The target is the NAD-binding domain of a betaproteobacterial homoserine dehydrogenase: MMKPVNIGILGLGTVGRGTAEVLRANAAEISRRLGRAVNVFMVSTRDEAKARAACPPETLITTDPFEVVRHPEVDIVVEVFGGTEAAKELVLEAIRHGKHVVTANKKLLAEYGSEVFALAEEKT

The starting design is an 85-residue minibinder: GPPHRIRLYREEDGDPGVAAIPPPLSPNAPRPPPLSRAELEAIQRLFAARADHPADPRLEKRLIVRAILDRLGIDRDVVDPEDAQ

Computed backbone of the complex, before any changes:
Amino acid sequence: MMKPVNIGILGLGTVGRGTAEVLRANAAEISRRLGRAVNVFMVSTRDEAKARAACPPETLITTDPFEVVRHPEVDIVVEVFGGTEAAKELVLEAIRHGKHVVTANKKLLAEYGSEVFALAEEKT
Amino acid sequence: GPPHRIRLYREEDGDPGVAAIPPPLSPNAPRPPPLSRAELEAIQRLFAARADHPADPRLEKRLIVRAILDRLGIDRDVVDPEDAQ
Repeated sequence: MMKPVNIGILGLGTVGRGTAEVLRANAAEISRRLGRAVNVFMVSTRDEAKARAACPPETLITTDPFEVVRHPEVDIVVEVFGGTEAAKELVLEAIRHGKHVVTANKKLLAEYGSEVFALAEEKT
Repeated sequence: GPPHRIRLYREEDGDPGVAAIPPPLSPNAPRPPPLSRAELEAIQRLFAARADHPADPRLEKRLIVRAILDRLGIDRDVVDPEDAQ
């Protein structure tokens, strides 16, 4: 039995929604090449009702981004949450939970990149 | 050299736009040499030099998808993230 690859997205702004749309639009091709399903499994948002309307019923929605990074079924965390201190704590927690982290947060990496990367090197 | 555990995905002008941090290696896997403190700080400085560069959500989305596909071992030419715009 092939287990799906589950993606958790922190933030459903323009970039987060766009990422989810591309993955869903290409899910059949990705699954064919990978031999496993790829799911946008879980998202965090400040606007639960808006996210519910934008996501299919199987996508888990939370207002607590730590629920995403700690979720045992999440394999890849996409950090498009924004900010510096809060985003740093989320990325560090995702690393501590063994997640593959993808971040577009330039300000986070500008201020705390060496700290974040040092934790990543320590856990490897 | 061997691929670093931390991957940078760069914009067309060569500036980094997305970073990927893979999960821990298994205890028995061969590992590349760790990056030194100086190397980690150099990577941070690359982002600091561009911290105020205007964000382009279409480019950021493209680089995020590229980083995900690379994690999955899928050739980036198979999926065109711009087709989903």

The binder meets the target along three adjoining surfaces. Its second strand pairs with the backbone of target Val101 and Thr103. Its first helix lies against the helical stretch from target Lys106 to Ala118. Its second helix covers a largely hydrophobic face that includes target Val5, Ile7, Val22, Leu34 and Val102, and the loop beyond reaches target Arg33. All structures and outcomes here are computed predictions, not experimental measurements. Each candidate is made from, and compared with, the best design so far, called the reference.

## Candidate 1

N28D/V78A alters two binder loops. Asn28 has no lasting contact, while Val78 rests against target Glu29 and Arg33. Were the binder to take on these swaps, the predicted result would be improved binding, and both are carried forward. Ala78 touches only Arg33, which gains a salt bridge and a backbone hydrogen bond from binder Asp77, and the backbone of binder Asp80 bonds to target Asn26. A smaller side chain may let the loop settle, although neither swap is tested alone.

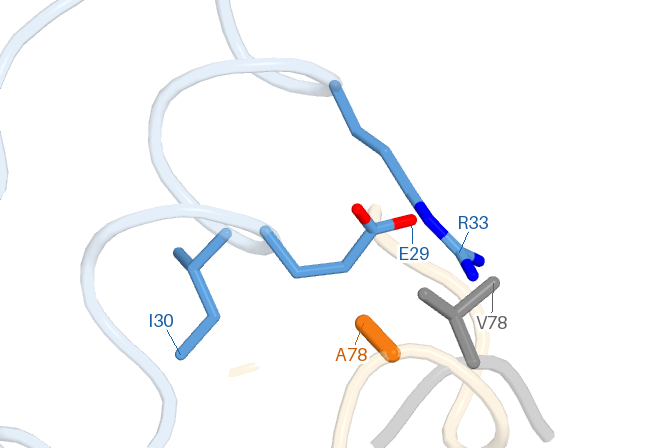
V78A beside target Glu29, Ile30 and Arg33, with the old side chain gray, the new one orange and target residues blue. These views use one predicted model apiece and draw its polar contacts as dashes; the text follows the consensus of the predictions, so the two can differ.

## Candidate 2

L25M/P54E replaces two binder loop residues that lack steady target contacts. Once it is made, the binder is expected to grip far more loosely than the reference does. No reliable complex emerges, and the old contacts do not explain the loss.

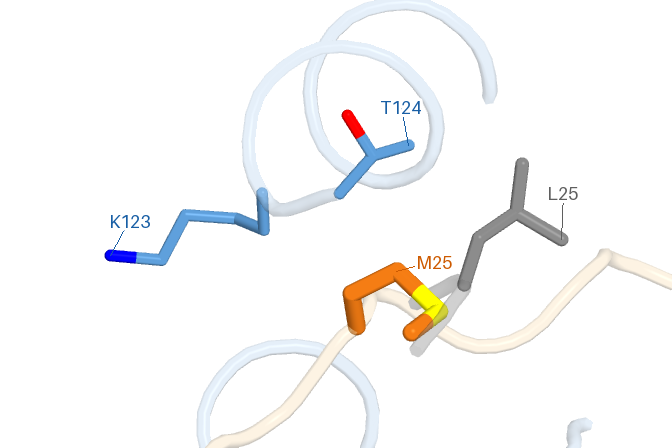
L25M with target Lys123 and Thr124.

## Candidate 3

F47Q/A78T changes binder Phe47, which lies against target Lys106, Leu109 and Ala110 from the first helix, and Ala78, beside target Arg33. Relative to the reference, it greatly weakens the predicted association. The binder's placement becomes uncertain. Glutamine may cover this nonpolar patch poorly, or threonine may disturb the loop.

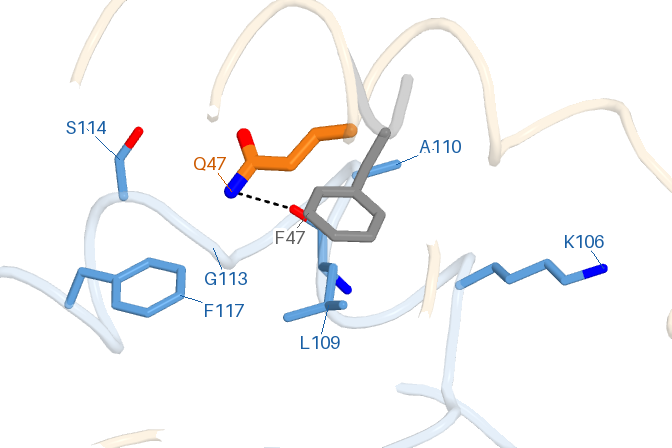
F47Q with target Lys106, Leu109, Ala110 and Phe117.

## Candidate 4

L25Q/Q44M alters the binder's unengaged Leu25 and its first-helix Gln44, which touches target Gly113 and hydrogen-bonds to Ala110, Glu111 and Ser114. For this variant, the modelled strength of binding persists, and the reference stands. Met44 lies against target Gly113 and Ser114, Gln25 grazes target Thr124, and binder Arg50 and Ala51 reach target Lys106 and Lys107. New packing may offset the lost hydrogen bonds.

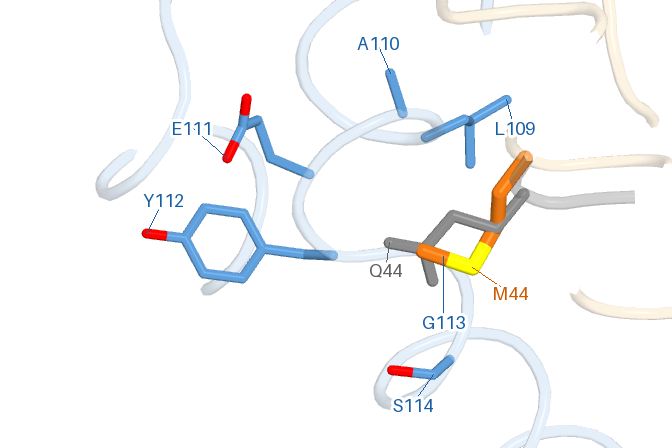
Q44M with target Ala110, Glu111, Gly113 and Ser114.

## Candidate 5

F47L/A67D removes the binder's aromatic ring from target Lys106, Leu109 and Ala110, and changes the second-helix alanine facing target Val102. Applied to this binder, it is predicted to be severely detrimental. No dependable pose results. Burying a carboxylate against valine is probably costly, and leucine may not fill the ring's space.

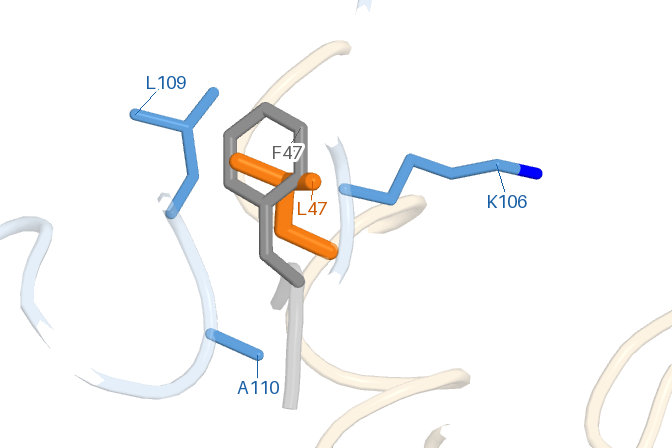
F47L laid onto the earlier pose, with target Lys106, Leu109 and Ala110.

## Candidate 6

L25F/I68F puts aromatic rings at the binder's free Leu25 and at Ile68, a second-helix residue touching target Ile7 and Leu23. If so edited, the binder is expected to bind much less strongly. Its position is unresolved, but phenylalanine may be too bulky for the space isoleucine occupies.

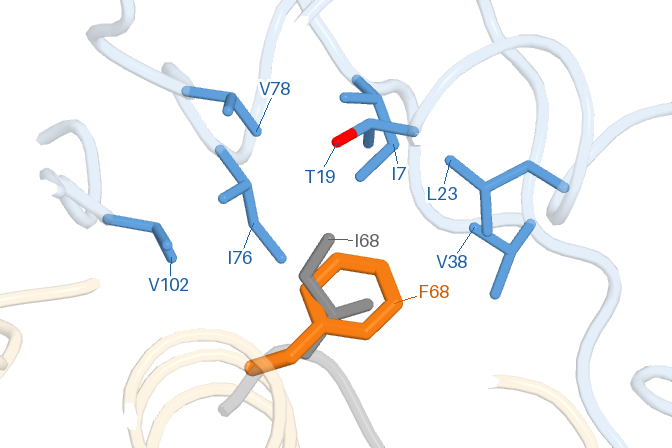
I68F with target Ile7, Leu23, Ile76 and Val102.

## Candidate 7

A48F/E60D touches both binder helices: Ala48 meets target Ala110, and Glu60 meets target Val15 and Ala104. Were the binder to adopt it, the computed result would be a large loss of binding. Without a trustworthy structure, crowding by the ring and the shorter reach of aspartate are both plausible causes.

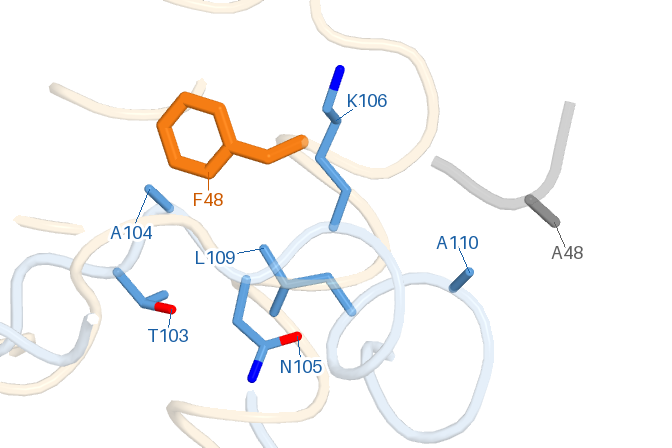
A48F laid onto the earlier pose, with target Lys106, Leu109 and Ala110.

## Candidate 8

E60P/L72T changes the same Glu60 and, farther along the binder's second helix, Leu72, which nestles among target Val5, Leu34 and Val38. Once these swaps are made, the predicted grip is far looser, with no settled pose. Proline may distort the helix, while threonine offers the hydrophobic cluster less surface.

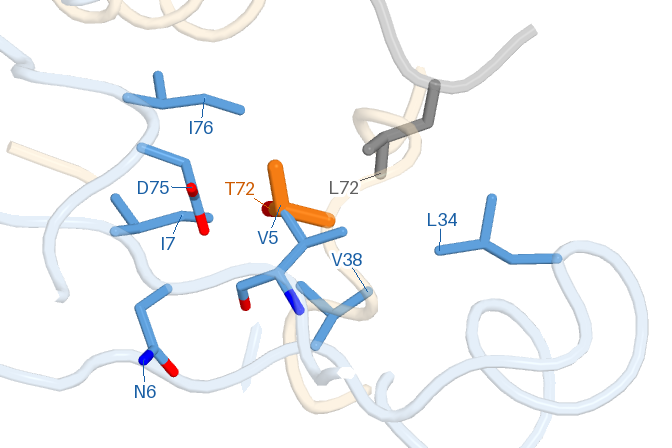
L72T laid onto the earlier pose, with target Val5, Leu34 and Val38.

## Candidate 9

P23T/A67L replaces binder Pro23, a loop residue against target His100, and Ala67, against target Val102. Relative to the reference, it weakens the modelled association. Thr23 spans target Gly98, Lys99 and His100, and Leu67 keeps its partner, but binder Leu35 loses its backbone hydrogen bond to target Glu121. A less rigid loop or extra bulk under the helix could be responsible.

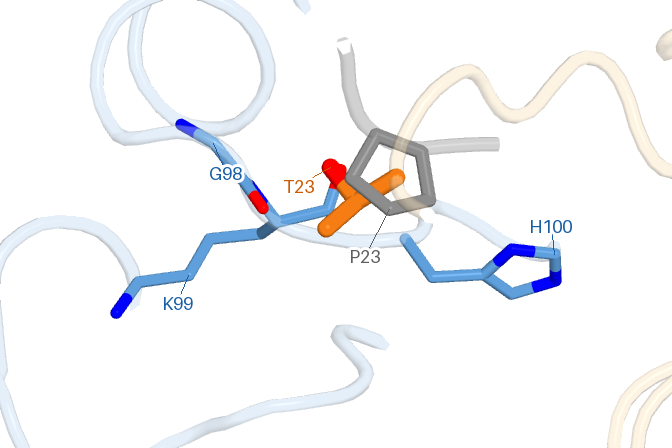
P23T with target Gly98, Lys99 and His100.

## Candidate 10

Q44M/A78K again replaces the binder glutamine bonded to target Ala110, Glu111 and Ser114, now with the alanine beside target Arg33. For this variant, predicted binding strength shrinks sharply. Met44 sits as in candidate 4, while Lys78 holds no steady contact. Since methionine is tolerated there, lysine is the likelier cause, perhaps through repulsion from Arg33.

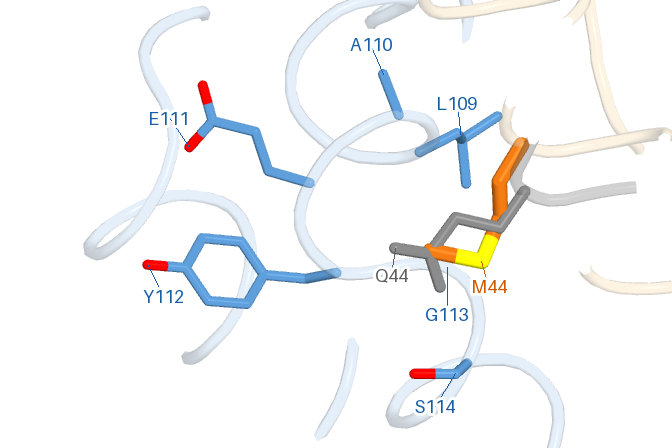
Q44M with target Ala110, Gly113 and Ser114.

## Candidate 11

P34Q/K61L changes binder Pro34, whose loop brushes target Glu121, and second-helix Lys61, which lies over target Gly18 and Val22. Applied here, it is predicted to be roughly neutral, and it is not kept. Gln34 bonds to the Glu121 backbone and Leu61 adds target Thr19, but binder Pro57 and Ile68 lose target Thr14 and Ile7, respectively. Gains and losses may cancel.

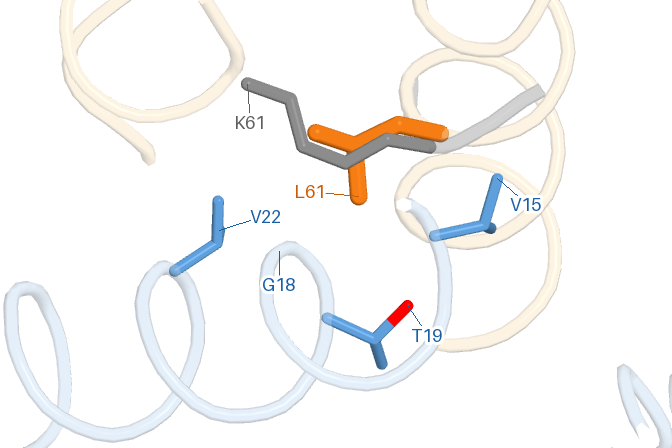
K61L with target Gly18, Thr19 and Val22.

## Candidate 12

L40V/L59A shortens binder Leu40, which meets target Phe117 and Ala118 from the first helix, and second-helix Leu59, which has no stable partner. If edited this way, the binder is predicted to bind more strongly, and it becomes the new reference. Val40 touches target Ser114 and Phe117. Binder Pro23 gains target Gly98 and Lys99, and Pro24 shifts to target Ile95, although binder Gln44 loses its bonds to the target backbone at Glu111 and Ser114. Valine may let the helix reseat, but the credit cannot be divided between the swaps.

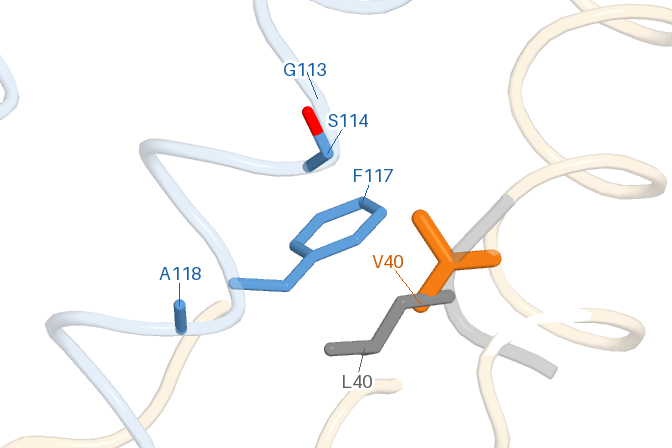
L40V with target Ser114, Phe117 and Ala118.

## Candidate 13

A55N/D77A alters binder loop residues Ala55, which skims target Lys106, and Asp77, the salt-bridge partner of target Arg33. Were the binder to take on both, the expected result would be a large loss of binding. The complex is poorly defined, plausibly because alanine cannot pair with the arginine's charge.

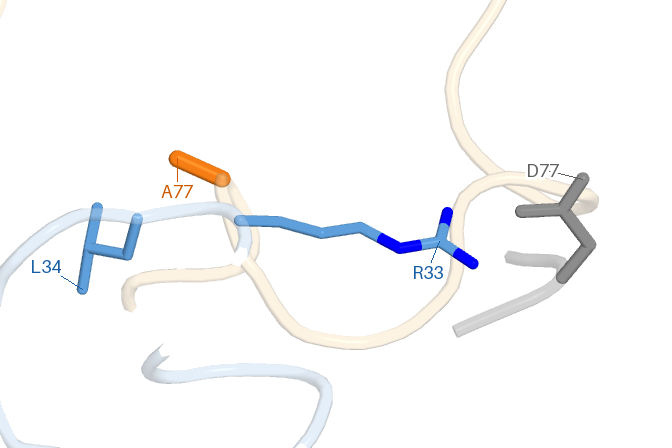
D77A laid onto the earlier pose, with target Arg33 and Leu34.

## Candidate 14

V18H/P27G changes binder Val18, on the second strand against target Ala104, and Pro27, in a loop against target Thr124. Once it is made, the modelled grip is much looser, and no convincing arrangement appears. Histidine may fit badly beside the paired strands, or glycine may slacken the loop.

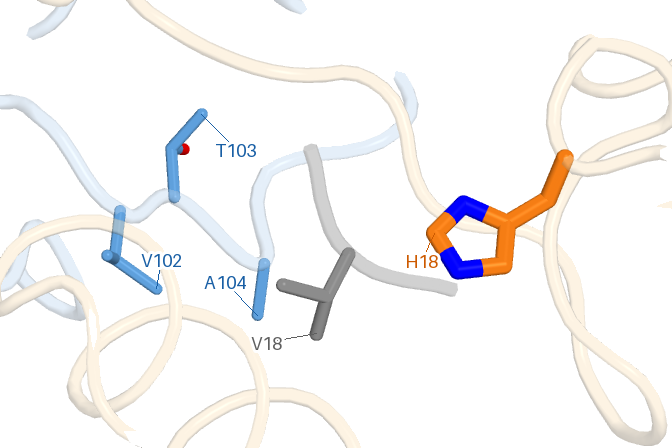
V18H laid onto the earlier pose, with target Val102, Thr103 and Ala104.

## Candidate 15

P23L/Q44A replaces binder Pro23, now spanning target Gly98 to His100, and Gln44, which bonds to target Ala110 and touches Gly113. Relative to the reference, it greatly weakens the computed association. Leu23 misses His100, and Ala44 only grazes target Leu109 and Ala110. Binder Ile21 also leaves target Phe117, and Leu25 loses its backbone pairing with target Thr124, suggesting that both loop and helix sit less snugly.

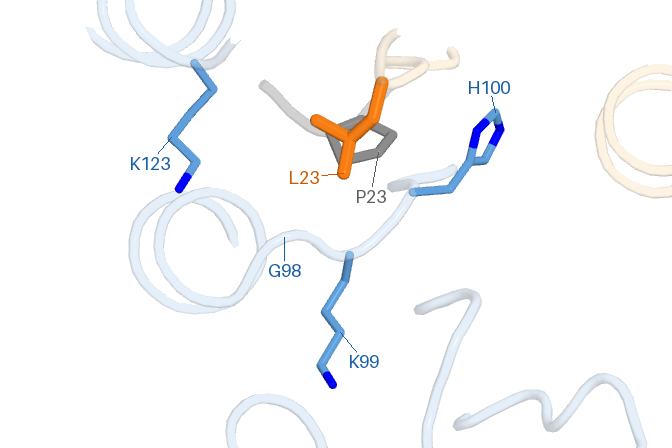
P23L with target Gly98, Lys99 and His100.

## Candidate 16

V65I/D77Y enlarges binder Val65, on the second helix against target Val22, and replaces the aspartate paired with target Arg33. For this variant, predicted binding strength falls steeply, leaving the pose in doubt. Losing the salt bridge is a likely cause, though isoleucine could also crowd the helix.

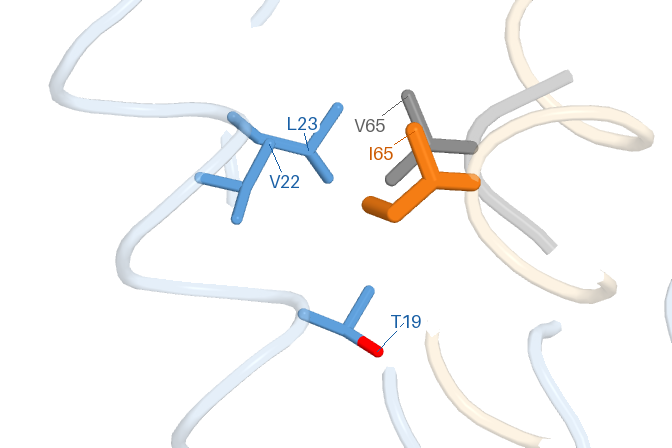
V65I with target Thr19, Val22 and Leu23.

## Candidate 17

A51V/L72Q changes binder Ala51, in a loop against target Lys106 and Lys107, and Leu72, against target Val5 and Leu34. Applied to the reference, it is predicted to be highly detrimental. New contacts cannot be assigned, but a polar amide probably suits Leu72's hydrophobic neighbours poorly.

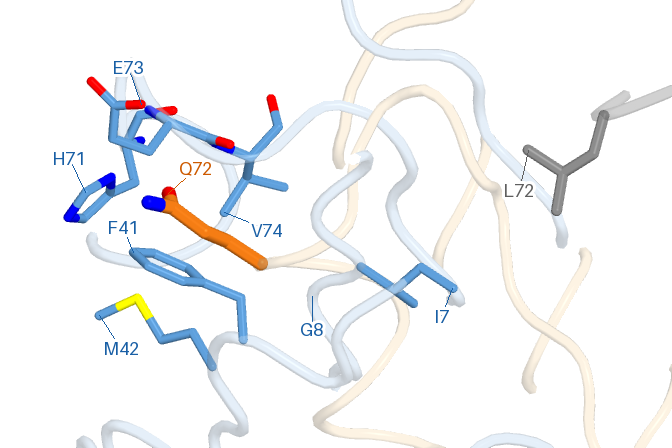
L72Q laid onto the earlier pose, with target Ile7, Phe41, Met42 and Val74.

## Candidate 18

R31E/D77V reverses the charge of binder Arg31, a loop residue that bonds to the backbone of target Glu121 and touches Lys123, and removes the carboxylate facing target Arg33. If so edited, the binder is expected to bind far less strongly. No secure pose is found. Glutamate may be repelled by Glu121, and valine cannot form the salt bridge.

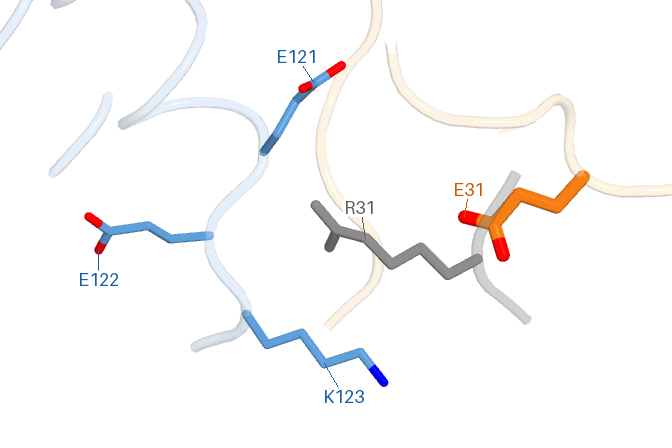
R31E laid onto the earlier pose, with target Glu121, Glu122 and Lys123.

## Candidate 19

A55V/L72E alters binder Ala55, in glancing contact with target Lys106, and Leu72, against target Val5 and Leu34. Were the binder to accept these swaps, the predicted result would be a large loss of binding. The geometry is unreliable, but a charge among hydrophobic side chains is a probable cause.

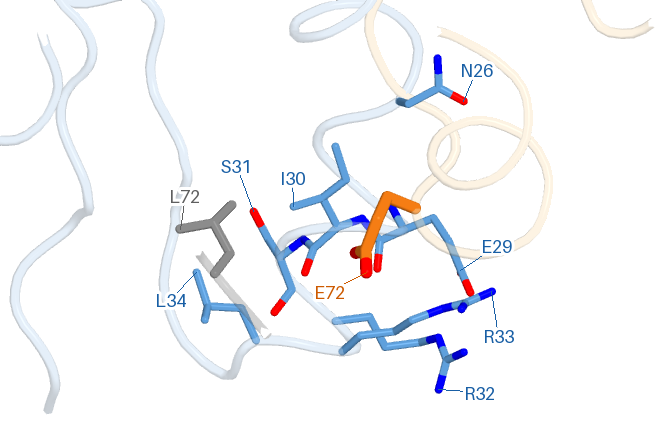
L72E laid onto the earlier pose, with target Glu29, Ile30, Arg33 and Leu34.

## The final design and its interface

The best design overall is candidate 12, carrying N28D/L40V/L59A/V78A: GPPHRIRLYREEDGDPGVAAIPPPLSPDAPRPPPLSRAEVEAIQRLFAARADHPADPRAEKRLIVRAILDRLGIDRDAVDPEDAQ

Its modelled interface is confident, and it is predicted to bind far better than the starting design.

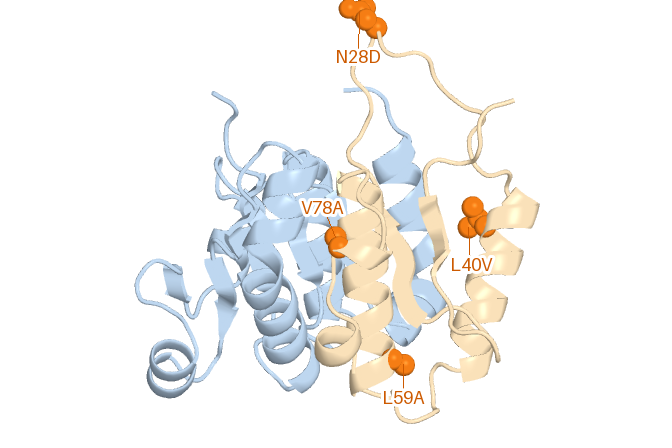
The final complex, with the target pale blue, the binder pale orange and side chains that differ from the start as orange spheres.

Because swaps come in pairs, preferences at single positions remain inferences. On the binder's second helix, the predictions favor aliphatic residues of matched size: Ala67 against target Val102, Ile68 against target Ile7 and Leu23, and Leu72 against target Val5 and Leu34. They also favor retaining binder Glu60. Beside target Arg33, they favor an acidic Asp77 and a small Ala78.

On the binder's first helix, they favor a compact Val40 near target Phe117, an aromatic Phe47 over target Leu109, a small Ala48, and a long side chain at position 44, either glutamine or possibly methionine. Around the paired strand, they favor keeping binder Val18, Pro23, Pro27 and Arg31.

The clearest things to avoid are a polar or charged residue at binder position 72 and loss of the carboxylate at 77, since every such candidate shows a large predicted loss. The predictions also disfavor lysine next to target Arg33 and added bulk where the helices already fit closely.